# Mutating a minibinder against a Slackia HD domain-containing protein

The target is an HD domain-containing protein from Slackia.

Target sequence: MPAVDAIRRHPDFVDHMKRIHRAELSREFCCHGIDHLLDVARIAYIRVLERKMPFRKETVYAAALLHDLGKAEQYEHGEPHEVAGARVATNILMDIDGFSALEKTAIVAAVAQHRCFADDASPLGKLLYEADKVSRPCYACVARERCDWLPEKMNVGIKI

Starting binder: MLRNFVSKNKKLKKLFKKLEKKYEESEILKDEDFVAYAFPVGESGKVILVFFNDDNGAGEQIVKNFSSMSDEEIDEFVDEVIDALEEAVKKKQQ

The predicted pose of the binder on its target:
Amino acid sequence: MPAVDAIRRHPDFVDHMKRIHRAELSREFCCHGIDHLLDVARIAYIRVLERKMPFRKETVYAAALLHDLGKAEQYEHGEPHEVAGARVATNILMDIDGFSALEKTAIVAAVAQHRCFADDASPLGKLLYEADKVSRPCYACVARERCDWLPEKMNVGIKI
Amino acid sequence: MLRNFVSKNKKLKKLFKKLEKKYEESEILKDEDFVAYAFPVGESGKVILVFFNDDNGAGEQIVKNFSSMSDEEIDEFVDEVIDALEEAVKKKQQ
């Protein structure tokens, strides 16, 4: 996926991922590295295929890769990462060929909406929210007893 | 042409009606093809406006506390948005 590879190689993507990694050095669980982003992408795209949703693989992967970049600003100075993430995603996507303007706006909207369920959230935003929640491996987490998630929100089984 | 995807929010619909009019009046923007999306953020009253151009990859994002705006403040914001889009196009022409 050349356009998705271009996002991953973008200087702002690399910079934000490094800043997130640095901020998470002592974190025991639910880190926001490339493995997490690709888990979200794969779960989301499986659901696209099962539900026959009209999203290209590239669009789903782009949204997933970009969705947590705002964690850097959130860790560093408390800006909500969905707001910072939407800004960062907009700046990256201005440099990326291989998406239409409609796809770029849908990706940014999904990044902004992935933290909360809203009735007027886009289909891609709802998909990203769902995939993000089920991606957490709470059923195998060594830090589960120290986790700040409510027990009823934890994933007790493997989900896609 | 400015294609837009806005929520059913009455103020956002009014904003985009005014934007479309000023967009068509702009000598810089009237021949550009921007797609816009407007959506609320988690803070009460804030919205994100996002614009992308299919032809040249120009883009813009504006975050604004919108829900408490008067009609005069909406008109001023429309002008602010138009100015930002014009600057985005000019940068791509360099």
């Amino acid at each position: 996926m050349p356009a998705v590879d271009a996002i991953r190689r973008h200087p702002d993507f690399v910079d934000h991922m490094k800043r997130i990694h640095r901020a998470e050095l002592s974190r025991e669980f639910c880190c926001h590295g490339i493995d997490h982003l690709l888990d979200v992408a794969r779960i989301a795209y499986i659901r696209v295929l099962e539900r026959k949703m009209p999203f290209r693989k590239e669009t789903v992967y782009a949204a997933a890769l970009l969705h947590d970049l705002g964690k850097a600003e959130q860790y560093e100075h408390g800006e909500p990462h969905e707001v910072a993430g939407a800004r960062v995603a907009t700046n990256i996507l201005m440099d990326i060929d291989g998406f239409s303007a409609l796809e770029k706006t849908a990706i940014v909207a999904a990044v902004a909406q992935h933290r909360c369920f809203a009735d007027d959230a886009s289909p891609l935003g709802k998909l990203l929210y769902e995939a993000d929640k089920v991606s957490r491996p709470c059923y195998a987490c060594v830090a589960r007893e120290r986790c700040d998630w409510l027990p009823e929100k934890m994933n007790v089984g493997i989900k896609i | 042409m400015l294609r837009n995807f806005v929520s059913k929010n009455k103020k956002l619909k009014k904003l985009f009606k005014k934007l479309e009019k000023k967009y068509e009046e702009s000598e810089i923007l009237k021949d550009e093809d921007f797609v816009a999306y407007a959506f609320p953020v988690g803070e009460s009253g804030k919205v994100i406006l996002v614009f992308f151009n299919d032809d040249n990859g120009a883009g813009e994002q504006i975050v604004k506390n919108f829900s408490s705006m008067s009609d005069e403040e909406i008109d001023e914001f429309v002008d602010e948005v138009i100015d930002a889009l014009e600057e985005a196009v000019k940068k791509k022409q360099q």

All structures and binding outcomes here are computed predictions, not measurements.

## The first strand and the site around target Leu93

In the first trial, Phe5Gly + Lys92Gly is predicted to bind more weakly than the starting design, which remains the current lead. Binder Phe5, on the first strand, rests against target Leu102, while binder Lys92, on the second helix, grazes target Met94. Neither glycine keeps its contact. Glycine also tends to destabilize strands and helices, so the cost could lie in packing, folding or both.

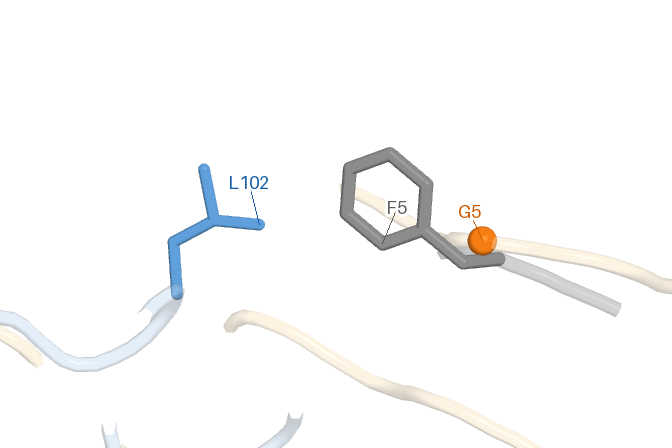
Phe5Gly beside target Leu102, with the old side chain in gray, the new residue in orange and the target in blue. The close-ups each come from a single predicted structure, whose polar contacts are dashed; some don't hold up in repeat predictions, and the text doesn't count them.

Carrying Phe52Tyr + Glu60Gln, the binder is predicted to be impaired relative to the current lead. Phe52, on its third strand, sits in a largely nonpolar pocket formed by target Thr90, Leu93, Met94, Ala101, Lys104, Thr105 and Val108. Tyrosine adds a hydrogen bond to the Thr90 backbone but gives up Val108, and binder position 60 loses a light touch on Thr90. The new bond may not repay the cost of burying a hydroxyl.

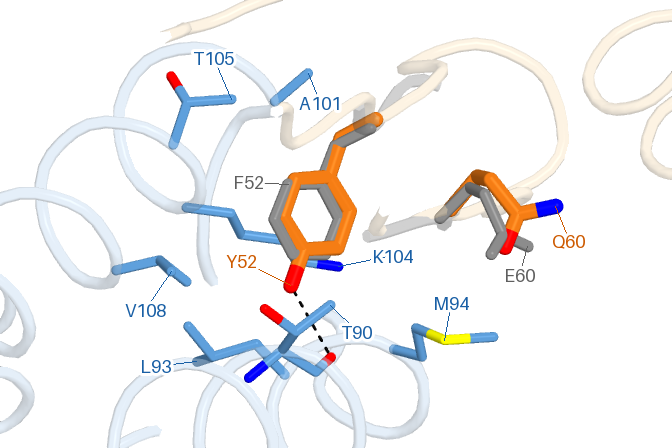
Phe52Tyr + Glu60Gln with target residues including Thr90, Leu93 and Val108.

Phe52Trp + Asn53Asp performs far worse than the current lead in the prediction. The binder can no longer be placed reliably, so there are no new contacts to read. Tryptophan may be too large for the pocket, although the charge introduced at binder position 53, which previously brushed target Ala101, could contribute.

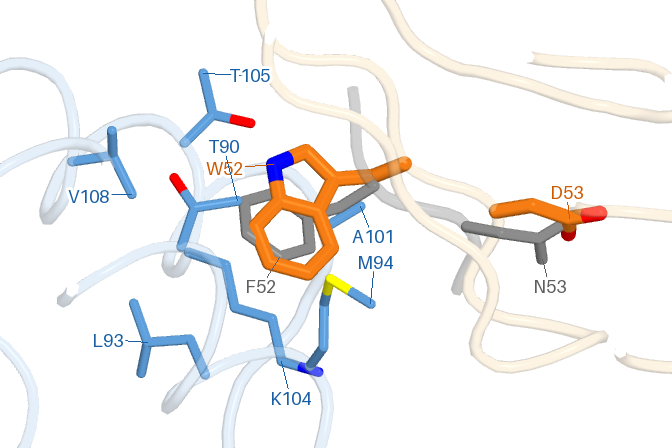
Phe52Trp + Asn53Asp with target residues including Leu93, Met94 and Ala101.

Phe39Leu + Phe52Trp is expected to bind far more weakly than the current lead. Binder Trp52 hydrogen-bonds to target Thr105 but loses Val108, and Leu39, on the second strand, no longer reaches target Ala112. Binder Phe5, Val35 and Val50 also part from target Leu102, Thr105 and Val108, respectively, suggesting that the larger ring props the sheet away from the target helices.

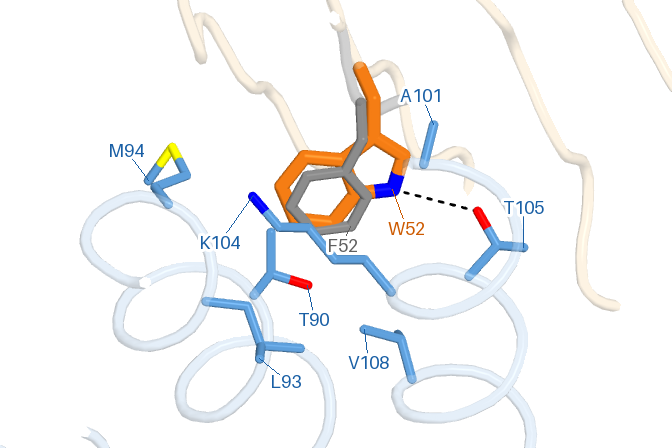
Phe52Trp with target residues including Met94, Thr105 and Val108.

## The sheet over target Thr105 to Gln113

With Tyr37Glu + Lys46Arg, predicted binding improves, and this design becomes the current lead. Binder Tyr37 lay against target Thr105 and Ala109, which glutamate only skims. Arg46, on the third strand, just reaches target Pro80 and Val83, where lysine had no stable contact, and binder Gln61 gains packing against target Ala86. These small changes do not clearly explain the gain.

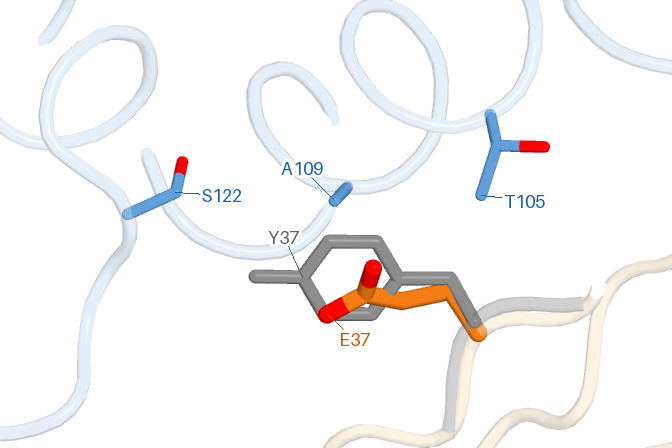
Tyr37Glu with target Thr105, Ala109 and Ser122.

Phe5Met + Val41Ala is modelled as performing on par with the current lead and is not kept. Binder Met5 preserves the contact with target Leu102, so an aromatic ring seems unnecessary there. In a binder loop, Val41 met target Glu82 and Val83, whereas alanine only grazes Val83. Binder Gln61 also loses its packing with target Ala86 and its hydrogen bond to Thr90, at no evident net cost.

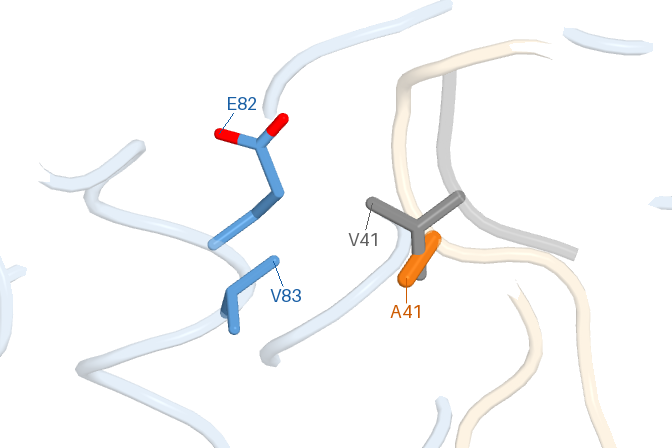
Val41Ala with target Glu82 and Val83.

Phe39Ala is predicted to bind more strongly than the current lead, and it is carried forward. The ring covered target Val108, Ala109 and Ala112, while alanine meets Ala109 and Gln113. Binder Pro40 now reaches target Asp120, and binder Ile48 reaches target Val83 and Ala86, although Gln61 loses hydrogen bonds to target Arg87 and Thr90. The ring was probably acting as a spacer, and removing it lets neighboring residues settle onto the target.

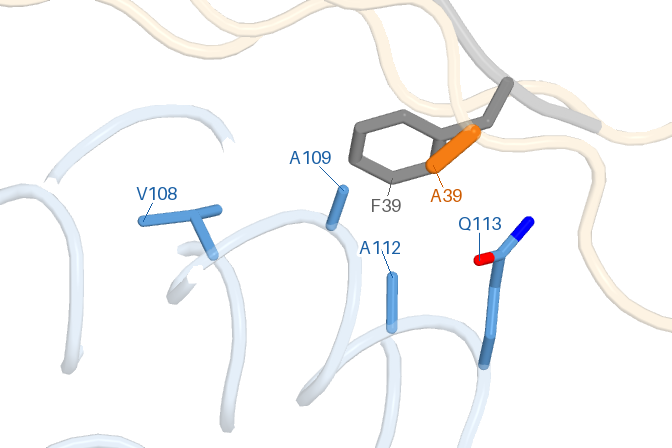
Phe39Ala with target Val108, Ala109, Ala112 and Gln113.

Carrying Val50Tyr + Gly57Met, the binder is severely impaired in predicted binding. Its Val50, on the third strand, fits against target Thr105 and Val108; tyrosine instead spans Ala86, Val108, Ala109 and Ala112. Binder Met57 loses the glycine's slight contact with target Met94. The whole binder shifts, pulling its Glu37 off target Thr105 and its Pro40 off target Gln113 and Asp120. Excess bulk beneath the sheet is a plausible cause.

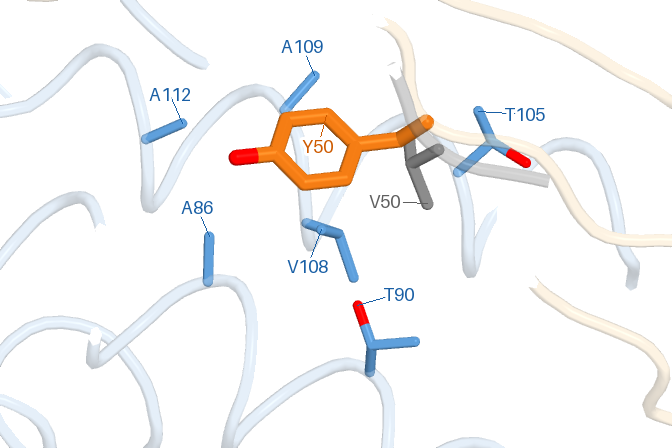
Val50Tyr with target residues including Ala86, Thr105 and Val108.

Ala39Ile + Asn53Val is computed to perform far worse than the current lead. Binder Ile39 regains target Val108, while Val53 loses a marginal contact with target Ala101. Binder Asp55 and Gln61 gain hydrogen bonds, but Pro40 loses its backbone bond to target Gln113 and its packing with Asp120, and binder Ile48 leaves target Val83. This fits the idea that bulk at position 39 holds the sheet off, though Val53 may share the blame.

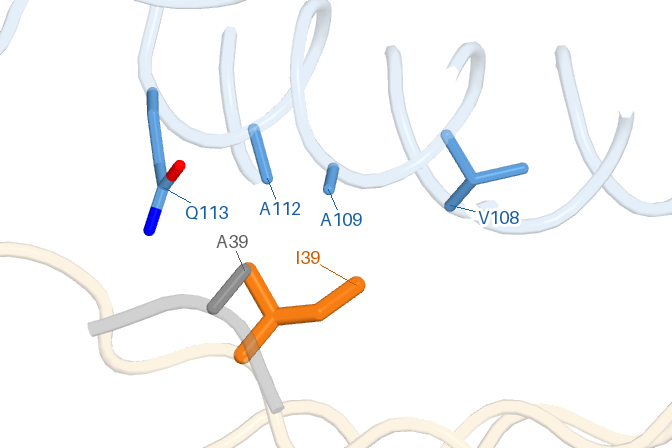
Ala39Ile with target Val108, Ala109, Ala112 and Gln113.

## The pocket and the binder's helices

Phe52Gln + Lys92Ile is expected to bind far more weakly than the current lead. No dependable binding arrangement emerges. Glutamine would put a polar amide where the ring filled the nonpolar pocket, and isoleucine cannot supply the side-chain hydrogen bond that binder Lys92 now makes to the backbone of target Met94. Either loss could matter.

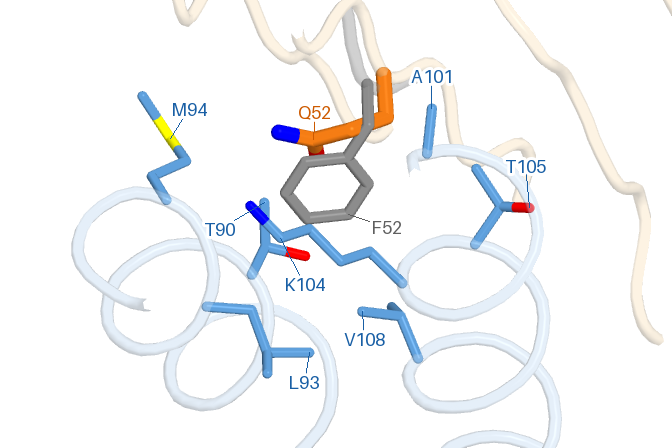
Phe52Gln with target residues including Leu93, Met94 and Val108.

With Tyr23Phe, predicted binding is essentially unchanged, and the current lead stays. Neither residue at this position, on the binder's first helix, holds a contact with the target. Binder Glu37 slips from target Thr105, and binder Ile48 and Val63 from target Val83, apparently without consequence.

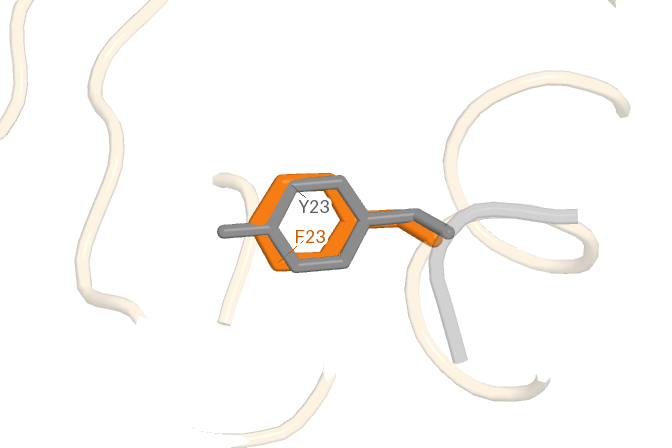
Tyr23Phe, with no target residue near enough to draw.

Phe52Tyr + Asp54Glu fares worse than the current lead in the prediction. Binder Tyr52 again bonds to the backbone of target Thr90, this time keeping Val108, and Glu54 preserves the binder loop's packing and hydrogen bond with target Ala101. Farther away, binder Glu37, Ala39 and Val41 lose target Thr105, Ala109 and Glu82, respectively. Both Tyr52 trials cast suspicion on the hydroxyl, but neither isolates it.

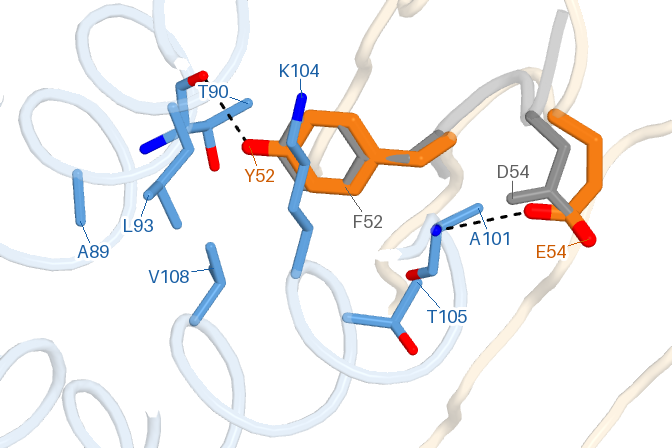
Phe52Tyr + Asp54Glu with target residues including Thr90, Ala101 and Val108.

Ile74Leu is expected to bind on par with the current lead and is not retained. It exchanges similar hydrophobic side chains on the binder's second helix, and neither engages the target.

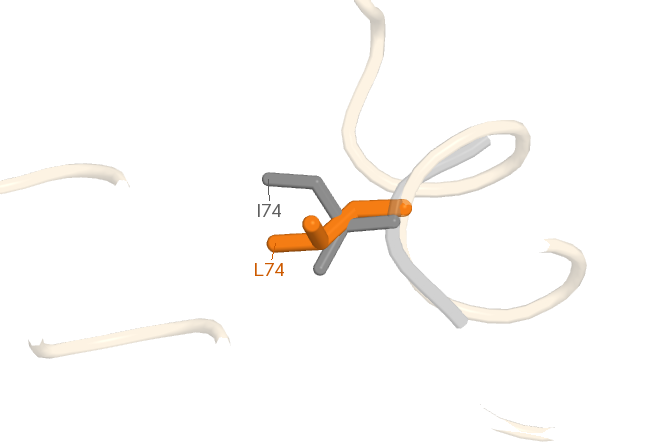
Ile74Leu, with no target residue near enough to draw.

## The strands and loops along target Glu82 to Met94

Carrying Glu60Val + Gln61Ser, the binder improves in predicted binding and becomes the current lead. Both positions lie on its fourth strand, facing target Thr90. Val60 only skims that threonine, as glutamate did. Ser61 gives up target Arg87 but restores a hydrogen bond to Thr90, and binder Arg46 gains a salt bridge with target Glu82. These polar contacts may outweigh the packing lost at binder Ala39, Val41 and Ile48, and valine also suits a strand.

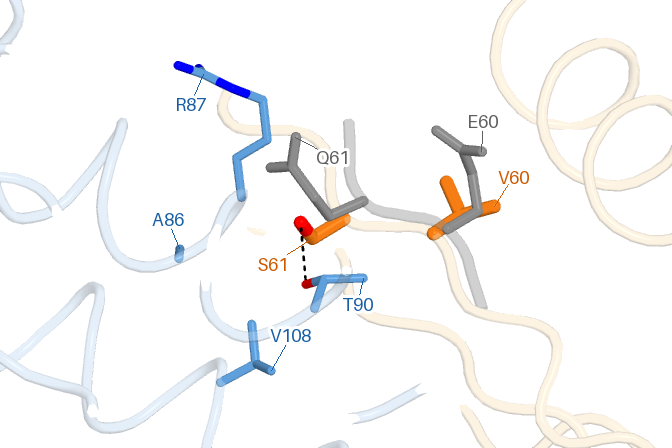
Glu60Val + Gln61Ser with target Ala86, Arg87, Thr90 and Val108.

Asn4Ser + Val63Ile is predicted to outperform the current lead and replaces it. Binder position 4 makes no lasting target contact either way. Ile63, on the fourth strand, rests on target Val83 as valine did, and binder Glu43 gains contact with target Ala118. The extra carbon may improve the nonpolar fit against Val83, but the mutations cannot be credited separately.

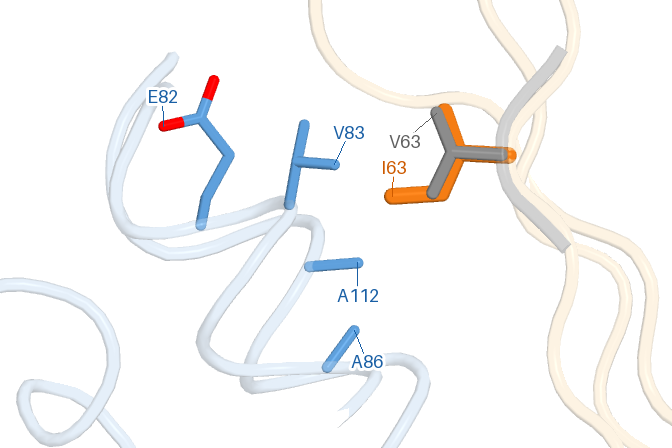
Val63Ile with target Glu82, Val83, Ala86 and Ala112.

Ala36Leu + Arg46Gln is expected to bind more weakly than the current lead. Neutral Gln46 forfeits the salt bridge to target Glu82, and binder Leu36 loses alanine's faint contact with target Thr105. Binder Glu43 and Val50 leave target Ala118 and Ala109, while binder Glu37 and Lys92 regain contacts. The missing charge pair is the likeliest explanation.

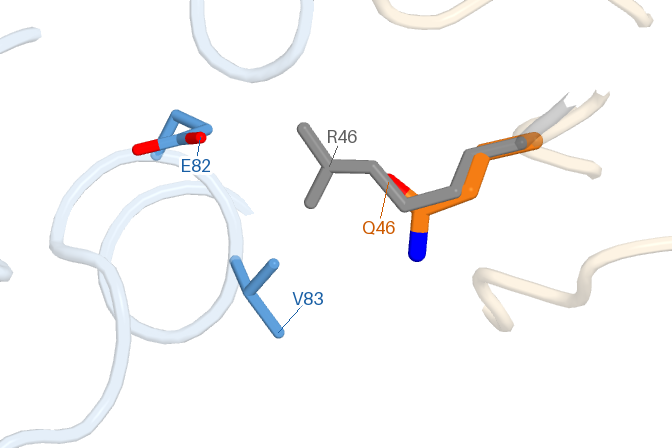
Arg46Gln with target Glu82 and Val83.

With Val41His + Asp54Met, modelled binding is greatly impaired relative to the current lead. Both mutations lie in binder loops. His41 keeps valine's contact with target Ala112 and adds a hydrogen bond to its backbone, though binder Glu43 loses target Ala118. Met54 barely reaches target Ala101 and loses the bond to its backbone. Aspartate suits exposed backbone amides near the start of a helix, so that loss may be the costly one.

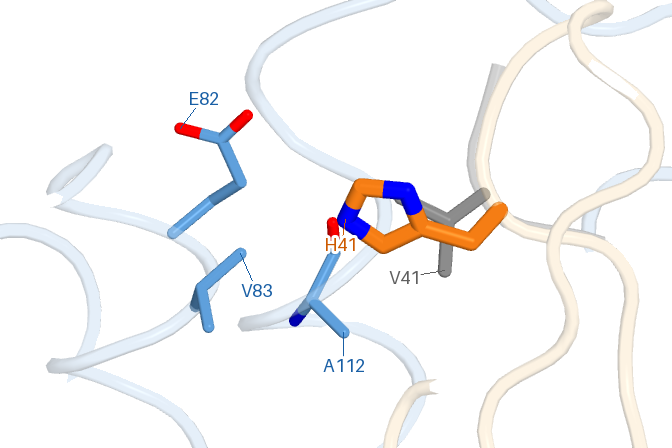
Val41His with target Glu82, Val83 and Ala112.

Arg46Ser + Gly59Gln performs far worse than the current lead in the prediction. Binder Gln59 lies against target Thr90 and Met94, which glycine hardly touched, but Ser46 cannot pair with target Glu82. Binder Val41 moves from target Ala112 to Val83, Pro40 loses its bond to target Gln113, and Glu43 leaves target Ala118. New packing here and at binder Ala39 and Asp54 apparently cannot offset the lost salt bridge and altered seating.

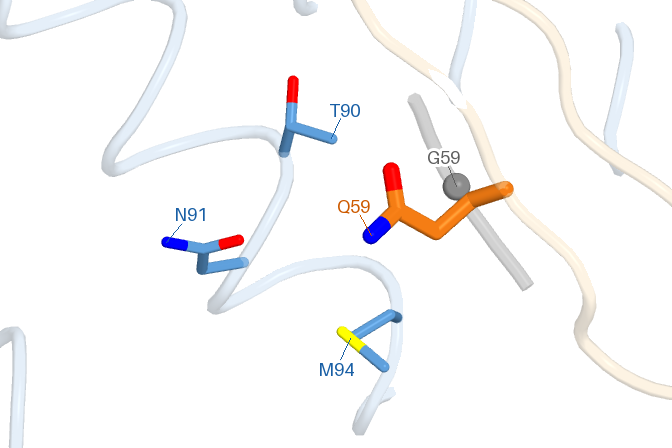
Gly59Gln with target Thr90, Asn91 and Met94.

## The whole interface

The best design carries Asn4Ser + Tyr37Glu + Phe39Ala + Lys46Arg + Glu60Val + Gln61Ser + Val63Ile. It is predicted to bind far better than the start, with a confidently modelled interface.

Final binder: MLRSFVSKNKKLKKLFKKLEKKYEESEILKDEDFVAEAAPVGESGRVILVFFNDDNGAGVSIIKNFSSMSDEEIDEFVDEVIDALEEAVKKKQQ

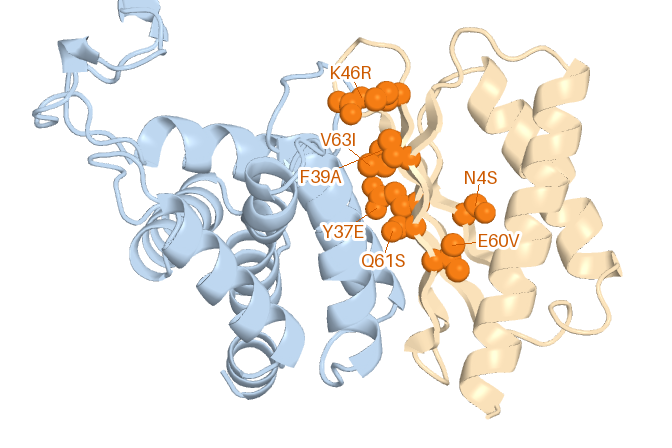
The final complex, with the target in pale blue, the binder in pale orange and the side chains that differ from the start as orange spheres.

The predictions favor a sheet lying close against the target helices, anchored by binder Phe52 in the pocket around target Leu93, Met94 and Val108. Nonpolar binder side chains extend that contact: Phe5 and Val35 at target Leu102, Ile48 and Val50 along target Thr105 to Ala112, Val41 at target Ala112, and Ile63 at target Val83. Binder position 39 does best as a small alanine, which seems to let Pro40 reach target Gln113 and Asp120.

Around this core, the favored polar contacts are binder Asp54 with the backbone of target Ala101, binder Ser61 with target Thr90, and a positively charged binder Arg46 with target Glu82. The predictions disfavor designs with a larger or more polar residue at binder position 52, added bulk at 39 or 50, a neutral residue at 46, or a nonpolar one at 54. Most of these warnings come from paired mutations, so they are less certain than the predicted benefit of alanine at 39.